# A nanobody against a Pontibacter (deoxy)nucleoside triphosphate pyrophosphohydrolase

Target sequence: MIEVVAGIIQRSGMYLIARRAPGKSLAGFWEFPGGKLEAGETHEACLVRELKEELDLEVAVGAYIGESVFGEGENQVRLVAYAAHTKQEHITSTDHDQVRWVDIYEFGDYEFAPADMPIVKALLDRRIAIMEKLMNGLYN

Starting nanobody: QVQLQESGGGLVQAGGSLRLSCAASGNIDIIDFMGWYRQAPGKEREFVAGIQNTKTLYADSVKGRFTISRDNAKNTVYLQMNSLKPEDTAVYYCAAIQLLGDSQYWGQGTQVTVSS

The predicted pose of the binder on its target:
Amino acid sequence: MIEVVAGIIQRSGMYLIARRAPGKSLAGFWEFPGGKLEAGETHEACLVRELKEELDLEVAVGAYIGESVFGEGENQVRLVAYAAHTKQEHITSTDHDQVRWVDIYEFGDYEFAPADMPIVKALLDRRIAIMEKLMNGLYN
Amino acid sequence: QVQLQESGGGLVQAGGSLRLSCAASGNIDIIDFMGWYRQAPGKEREFVAGIQNTKTLYADSVKGRFTISRDNAKNTVYLQMNSLKPEDTAVYYCAAIQLLGDSQYWGQGTQVTVSS
Repeated sequence: MIEVVAGIIQRSGMYLIARRAPGKSLAGFWEFPGGKLEAGETHEACLVRELKEELDLEVAVGAYIGESVFGEGENQVRLVAYAAHTKQEHITSTDHDQVRWVDIYEFGDYEFAPADMPIVKALLDRRIAIMEKLMNGLYN
Repeated sequence: QVQLQESGGGLVQAGGSLRLSCAASGNIDIIDFMGWYRQAPGKEREFVAGIQNTKTLYADSVKGRFTISRDNAKNTVYLQMNSLKPEDTAVYYCAAIQLLGDSQYWGQGTQVTVSS
């Protein structure tokens, strides 16, 4: 089992997604940026380290969002997602051929990697639940 | 960690217009949704309008008369209220919601009074 930590990174209400570069597994699929957990590392420390290494990105890590388990056997991946936010607008990546800030309602325009899809669904479900609560006037 | 300041309330004649503002300060990058609620004397607080990026939502009672908009550069949400009716009289509250952390923030309210 490989553990990967991913950031659901926000800036001004937009979410950061990145497309896997040619030559990588699942090239051309979109994902939430992150990386493999190292021994003895907390999820927060992993995410801060990976985002700095891959994107030169400084983040404040927030709440747990959800997780996804994908694949079989020794190659099984557990992706764990955390909220994160940044003030940086300009993002470069060493591992991605495209990086974009997108509205969550635009996620349907992108083909996400299979491991990321449960996280996409969790975010959309959370947004729907909050909007229903707001419509019913029960937000206290 | 997020502070909301409403402004623009006041007294207006029926049929008139008024524009409310809600300026957000503090840790605003985590805010997904901003909106307006109102509470008339003796009534429960009700949803008026909300905005998340470019998506807007309105209570049926205000559709076609009220328009919500957002200026991201100023971190300010506006409620343009047209064709005002005495039934629109209420204290209007700004709210901000963090989707990923489930935090909610409220302003202190601004009074809108519509005279007939």

The target is a (deoxy)nucleoside triphosphate pyrophosphohydrolase, or possibly one domain of it, from an unclassified Pontibacter. Both chains are numbered sequentially, without an antibody numbering scheme. The site combines a helical surface, including target Arg126, Arg127, Ile130, Met131, Leu134 and Met135, with strands bearing Gln10, Tyr15 and His85.

The starting nanobody, which is the first lead, meets this site with its three binding loops (CDR1, CDR2 and CDR3) and part of its framework. All structures and outcomes here are computational predictions, and none has been confirmed by experiment.

Design 1. Binder lysine 55 to arginine in CDR2 is paired with glutamine 104 to aspartate in CDR3. Computed binding goes up. Arg55 keeps the lysine's contact with target Tyr105 and adds a salt bridge to target Asp103. Position 104 trades contact with target Tyr139 for a salt bridge to target Lys133. Better charge pairing may explain the gain, though neither mutation can be credited alone. Both pass into the current lead.

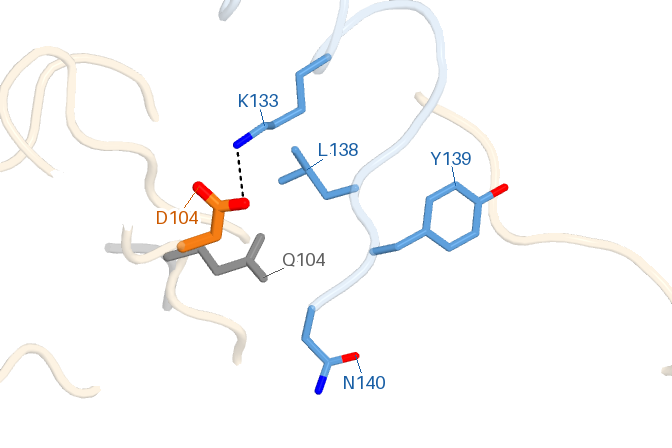
Glutamine 104 to aspartate, with the old side chain in gray, the new one in orange, and target residues including Lys133 and Tyr139 in blue. Only one of the repeated predictions is pictured each time, with dashes for its possible hydrogen bonds; the description keeps to bonds found in a majority of the models.

Design 2. In CDR1, aspartate 32 to threonine accompanies phenylalanine 33 to proline. Computed binding goes down sharply. In the current lead, Asp32 hydrogen-bonds to target Gln10 and Tyr15, and Phe33 rests on target Leu134. The mutant cannot be placed reliably on the target, so there are no new contacts to interpret. Proline may distort the loop as well as removing an aromatic ring.

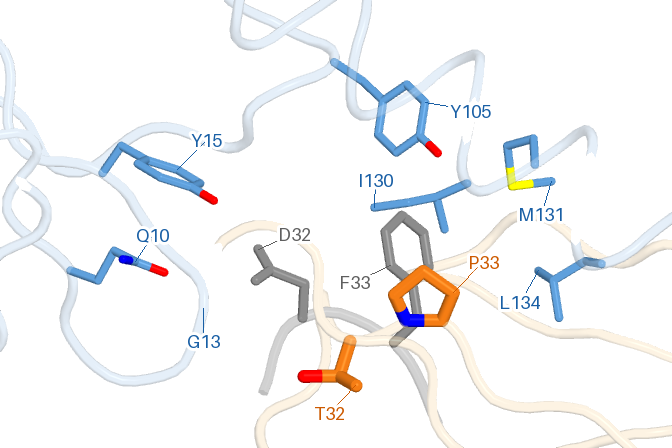
Aspartate 32 to threonine and phenylalanine 33 to proline, with target Gln10, Tyr15 and Leu134.

Design 3. The mutation is aspartate 104 to asparagine in CDR3, and computed binding is essentially unchanged. The neutral amide loses the salt bridge to target Lys133 and finds no lasting partner, while binder Leu100 regains contact with target Gln10. The bridge therefore seems to contribute little. The current lead keeps Asp104.

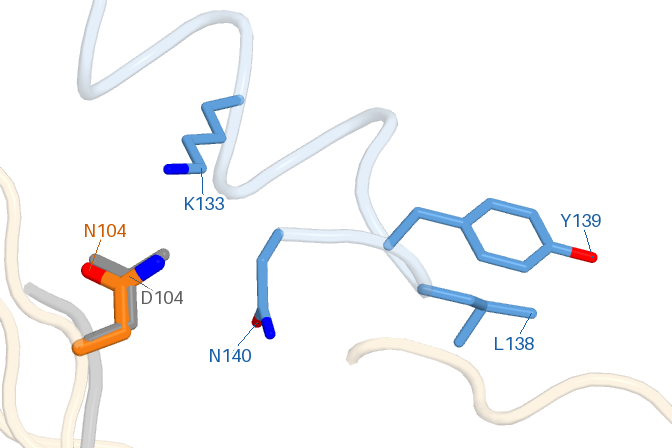
Aspartate 104 to asparagine, with target Lys133, Leu138 and Tyr139.

Design 4. With isoleucine 30 to leucine in CDR1, computed binding goes down. Both side chains lie against target His85, and binder Gln52 even gains a hydrogen bond to target Tyr105. The contacts do not explain the loss, and Ile30 stays.

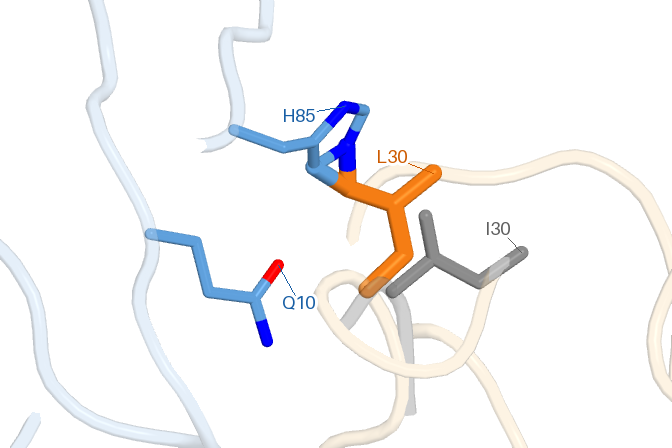
Isoleucine 30 to leucine, with target Gln10 and His85.

Design 5. Isoleucine 97 to glutamate in CDR3 sends computed binding steeply down. Ile97 touches target Leu134, whereas the mutant has no dependable predicted arrangement. A likely cause is the cost of stripping water from a carboxylate beside a nonpolar surface.

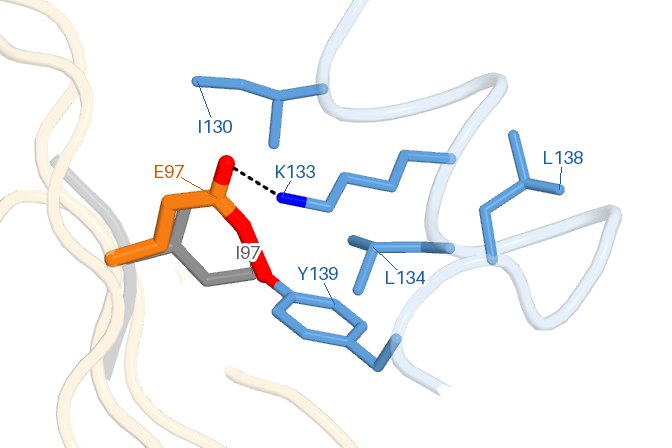
Isoleucine 97 to glutamate, with target Ile130, Leu134 and Leu138.

Design 6. Aspartate 32 to threonine, now alone in CDR1, leaves computed binding about level. Thr32 keeps the hydrogen bond to target Tyr15 but loses the one to Gln10. Elsewhere, binder Asp29, Tyr37 and Leu100 gain contacts with target Arg11, Tyr139 and Gln10, respectively. This tolerance points to proline, alone or in combination, as the problem in design 2. The current lead retains Asp32.

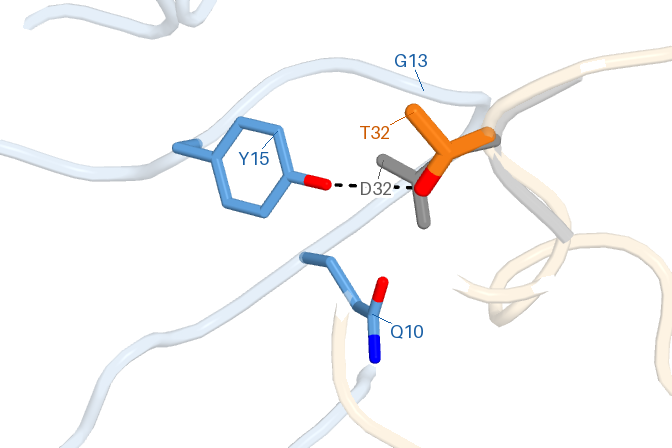
Aspartate 32 to threonine, with target Gln10, Gly13 and Tyr15.

Design 7. The mutation is glutamine 52 to leucine in CDR2. Computed binding goes up. Where glutamine leans on target Tyr105, leucine settles against target Arg127, Ile130 and Met131. Nearby, binder Asn53 exchanges a hydrogen bond to target Asp103 for one to Arg127, and binder Arg55 loses its salt bridge. Nonpolar packing on the helix appears to outweigh the lost interactions, and Leu52 joins the current lead.

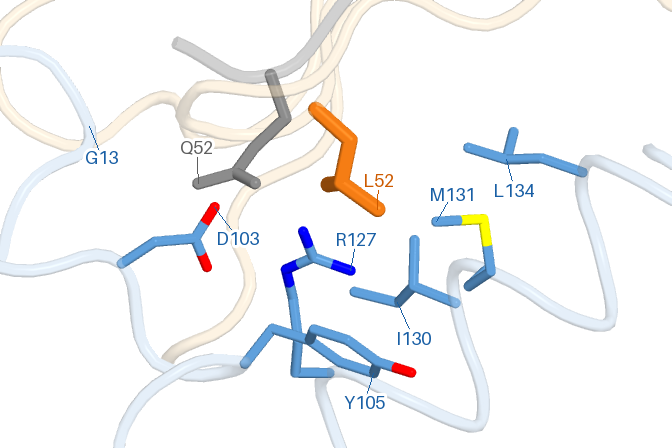
Glutamine 52 to leucine, with target Tyr105, Arg127, Ile130 and Met131.

Design 8. Phenylalanine 33 to glycine in CDR1 comes with leucine 99 to glutamate in CDR3. Computed binding goes down by a wide margin. Glycine gives up the ring's contact with target Leu134. Leu99 lies against target Ile104, Arg126, Arg127 and Ile130, and its backbone hydrogen-bonds to Arg126. Of these partners, Glu99 keeps only Arg127, forming a salt bridge there and adding hydrogen bonds to target Gln10 and Tyr15. The polar gains apparently cannot replace the lost packing, although each mutation's share is unknown.

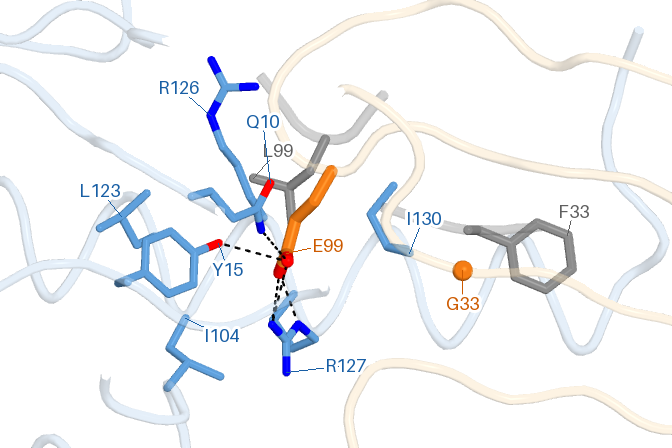
Phenylalanine 33 to glycine and leucine 99 to glutamate, with target Gln10, Tyr15, Arg126, Arg127 and Ile130.

Design 9. Leucine 99 to isoleucine in CDR3 brings computed binding down. Ile99 still touches target Arg126 and Ile130, but loses target Ile104 and Arg127 and the backbone hydrogen bond to Arg126. Branching closer to the backbone seems to fit this spot less well, so Leu99 remains.

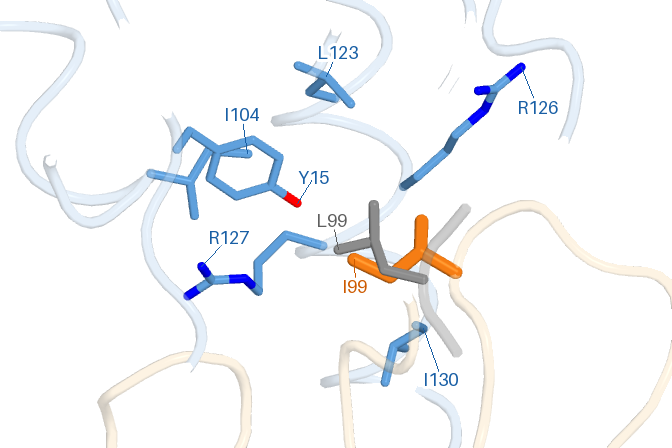
Leucine 99 to isoleucine, with target Ile104, Arg126, Arg127 and Ile130.

Design 10. With isoleucine 97 to tyrosine in CDR3, computed binding goes up. Ile97 in the current lead touches target Ile130, while the larger ring spans Ile130, Leu134 and Leu138. Binder Asn27 gains a hydrogen bond to target His85, and framework Tyr37 gains one to the backbone of target Leu134. Broader coverage of the nonpolar patch plausibly drives the gain, even though binder Asp104 loses its salt bridge. Tyr97 is carried forward.

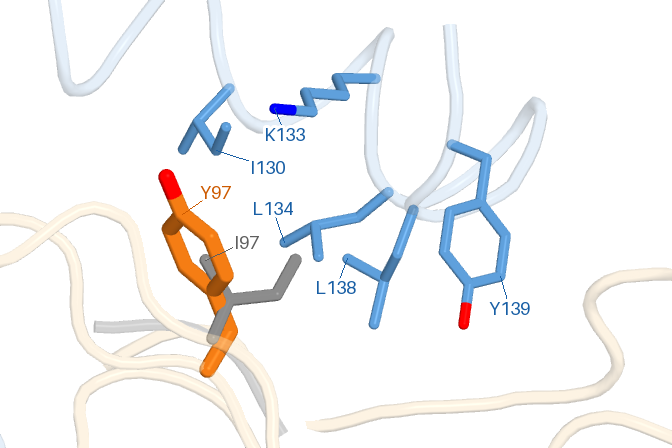
Isoleucine 97 to tyrosine, with target Ile130, Leu134 and Leu138.

Design 11. Leucine 99 to isoleucine returns, this time with Tyr97 in CDR3. Computed binding goes down sharply. Ile99 holds on to target Arg126 and Arg127 but loses Ile130 and, again, the backbone hydrogen bond. The new hydrogen bonds from binder Asn27 and Tyr37 also disappear, as does a salt bridge from binder Asp102 to target Lys133. A small change of shape here may shift the wider interface.

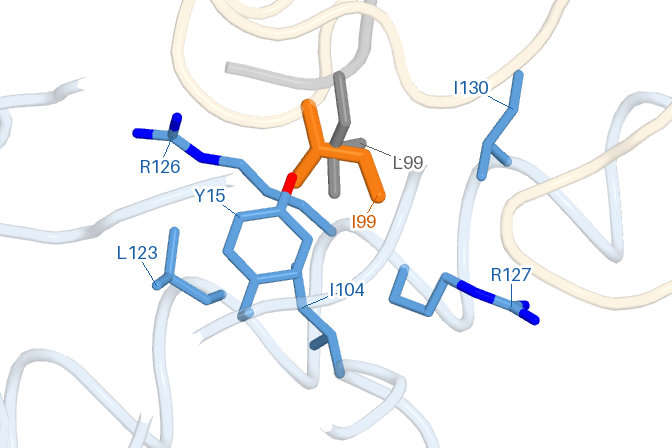
Leucine 99 to isoleucine, with target Tyr15, Arg126, Arg127 and Ile130.

Design 12. Isoleucine 30 to threonine and phenylalanine 33 to alanine are combined in CDR1, and computed binding goes down. Thr30 still meets target His85, while Ala33 touches target Ile130 in place of Leu134. Binder Asn27 loses its hydrogen bond to target His85, and binder Asp29 no longer rests on that ring. Reduced nonpolar surface is a possible cause, but the two effects cannot be separated.

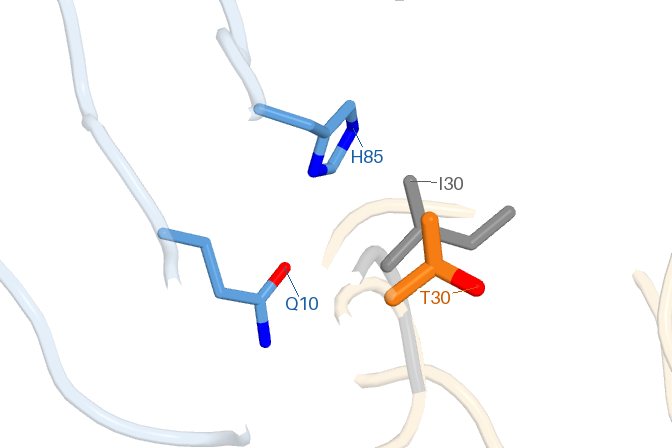
Isoleucine 30 to threonine, with target Gln10 and His85.

Design 13. The mutation is leucine 57 to glutamate in CDR2. Computed binding goes down steeply. Both side chains sit against target Met131 and Met135, so the partners stay the same while the chemistry changes. Methionines offer a carboxylate little in exchange for its water, which probably explains the penalty. Binder Leu52 and Asn53 also lose their hydrogen bonds to target Arg127.

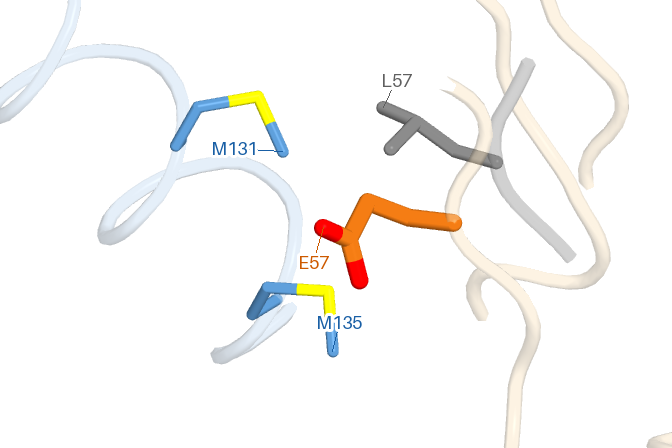
Leucine 57 to glutamate, with target Met131 and Met135.

Design 14. Threonine 54 to lysine in CDR2 takes computed binding far down. Thr54 nestles against target Met14 and Asp103, hydrogen-bonding to the aspartate through both backbone and side chain. Lysine replaces all this with a salt bridge to target Glu106, and binder Leu52 loses its hold on target Arg127 and Ile130. A flexible ion pair seems a poor substitute for a compact, well-seated hydroxyl group.

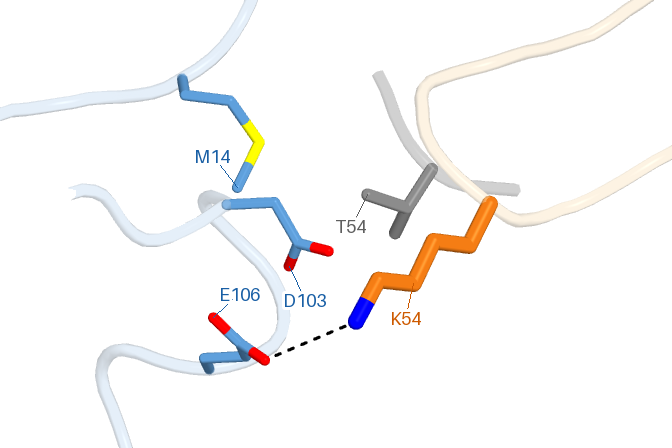
Threonine 54 to lysine, with target Met14, Asp103 and Glu106.

Design 15. In CDR3, leucine 99 to isoleucine is paired with aspartate 102 to glutamate. Computed binding goes down heavily. Ile99 keeps the backbone hydrogen bond this time and reaches target Ile104, but loses Ile130. Position 102 moves its salt bridge from target Lys133 to Arg126, and binder Asn27 and Tyr37 lose their hydrogen bonds. Designs 9 and 11 make isoleucine a likely contributor, while the effect of Glu102 remains unresolved.

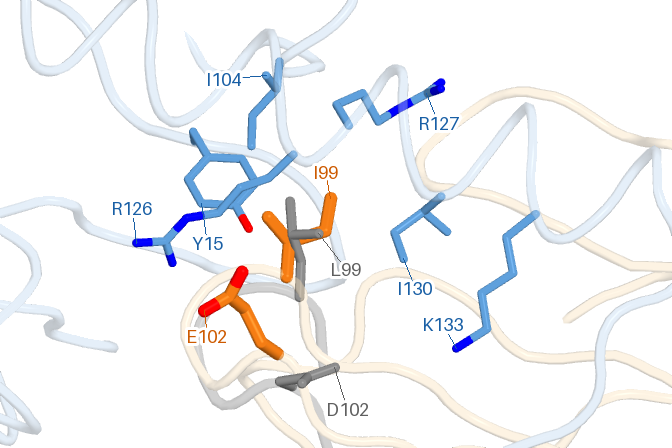
Leucine 99 to isoleucine and aspartate 102 to glutamate, with target Arg126, Ile130 and Lys133.

Design 10 is the best overall, with a confidently predicted interface and computed binding far above that of the starting nanobody. It carries glutamine 52 to leucine, lysine 55 to arginine, isoleucine 97 to tyrosine and glutamine 104 to aspartate.

Final nanobody: QVQLQESGGGLVQAGGSLRLSCAASGNIDIIDFMGWYRQAPGKEREFVAGILNTRTLYADSVKGRFTISRDNAKNTVYLQMNSLKPEDTAVYYCAAYQLLGDSDYWGQGTQVTVSS

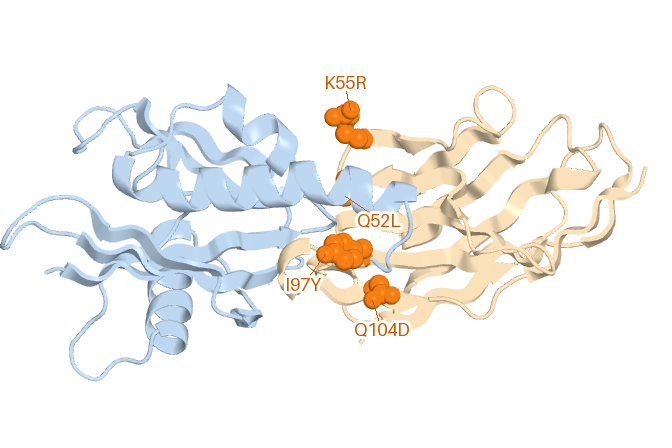
The final complex, with the target in pale blue, the binder in pale orange and the side chains that differ from the start as orange spheres.

The predictions favor a binder that covers the target's helical surface with well-fitted nonpolar and aromatic side chains. That means leucine at 52 against target Ile130 and Met131, leucine at 57 against the methionines, and tyrosine at 97 across target Ile130, Leu134 and Leu138. At 99, beside target Arg126 and Arg127, leucine is consistently preferred to isoleucine. The predictions also favor a small hydrogen-bonding threonine at 54 facing target Asp103, and isoleucine at 30 on target His85. Binder Phe33 appears worth keeping, although it is only ever changed alongside another residue.

Binder position 32 tolerates threonine and position 104 tolerates asparagine, so neither seems to need its charge. The modelled results argue against glutamate at 57 or 97, and against giving up close packing for a new salt bridge.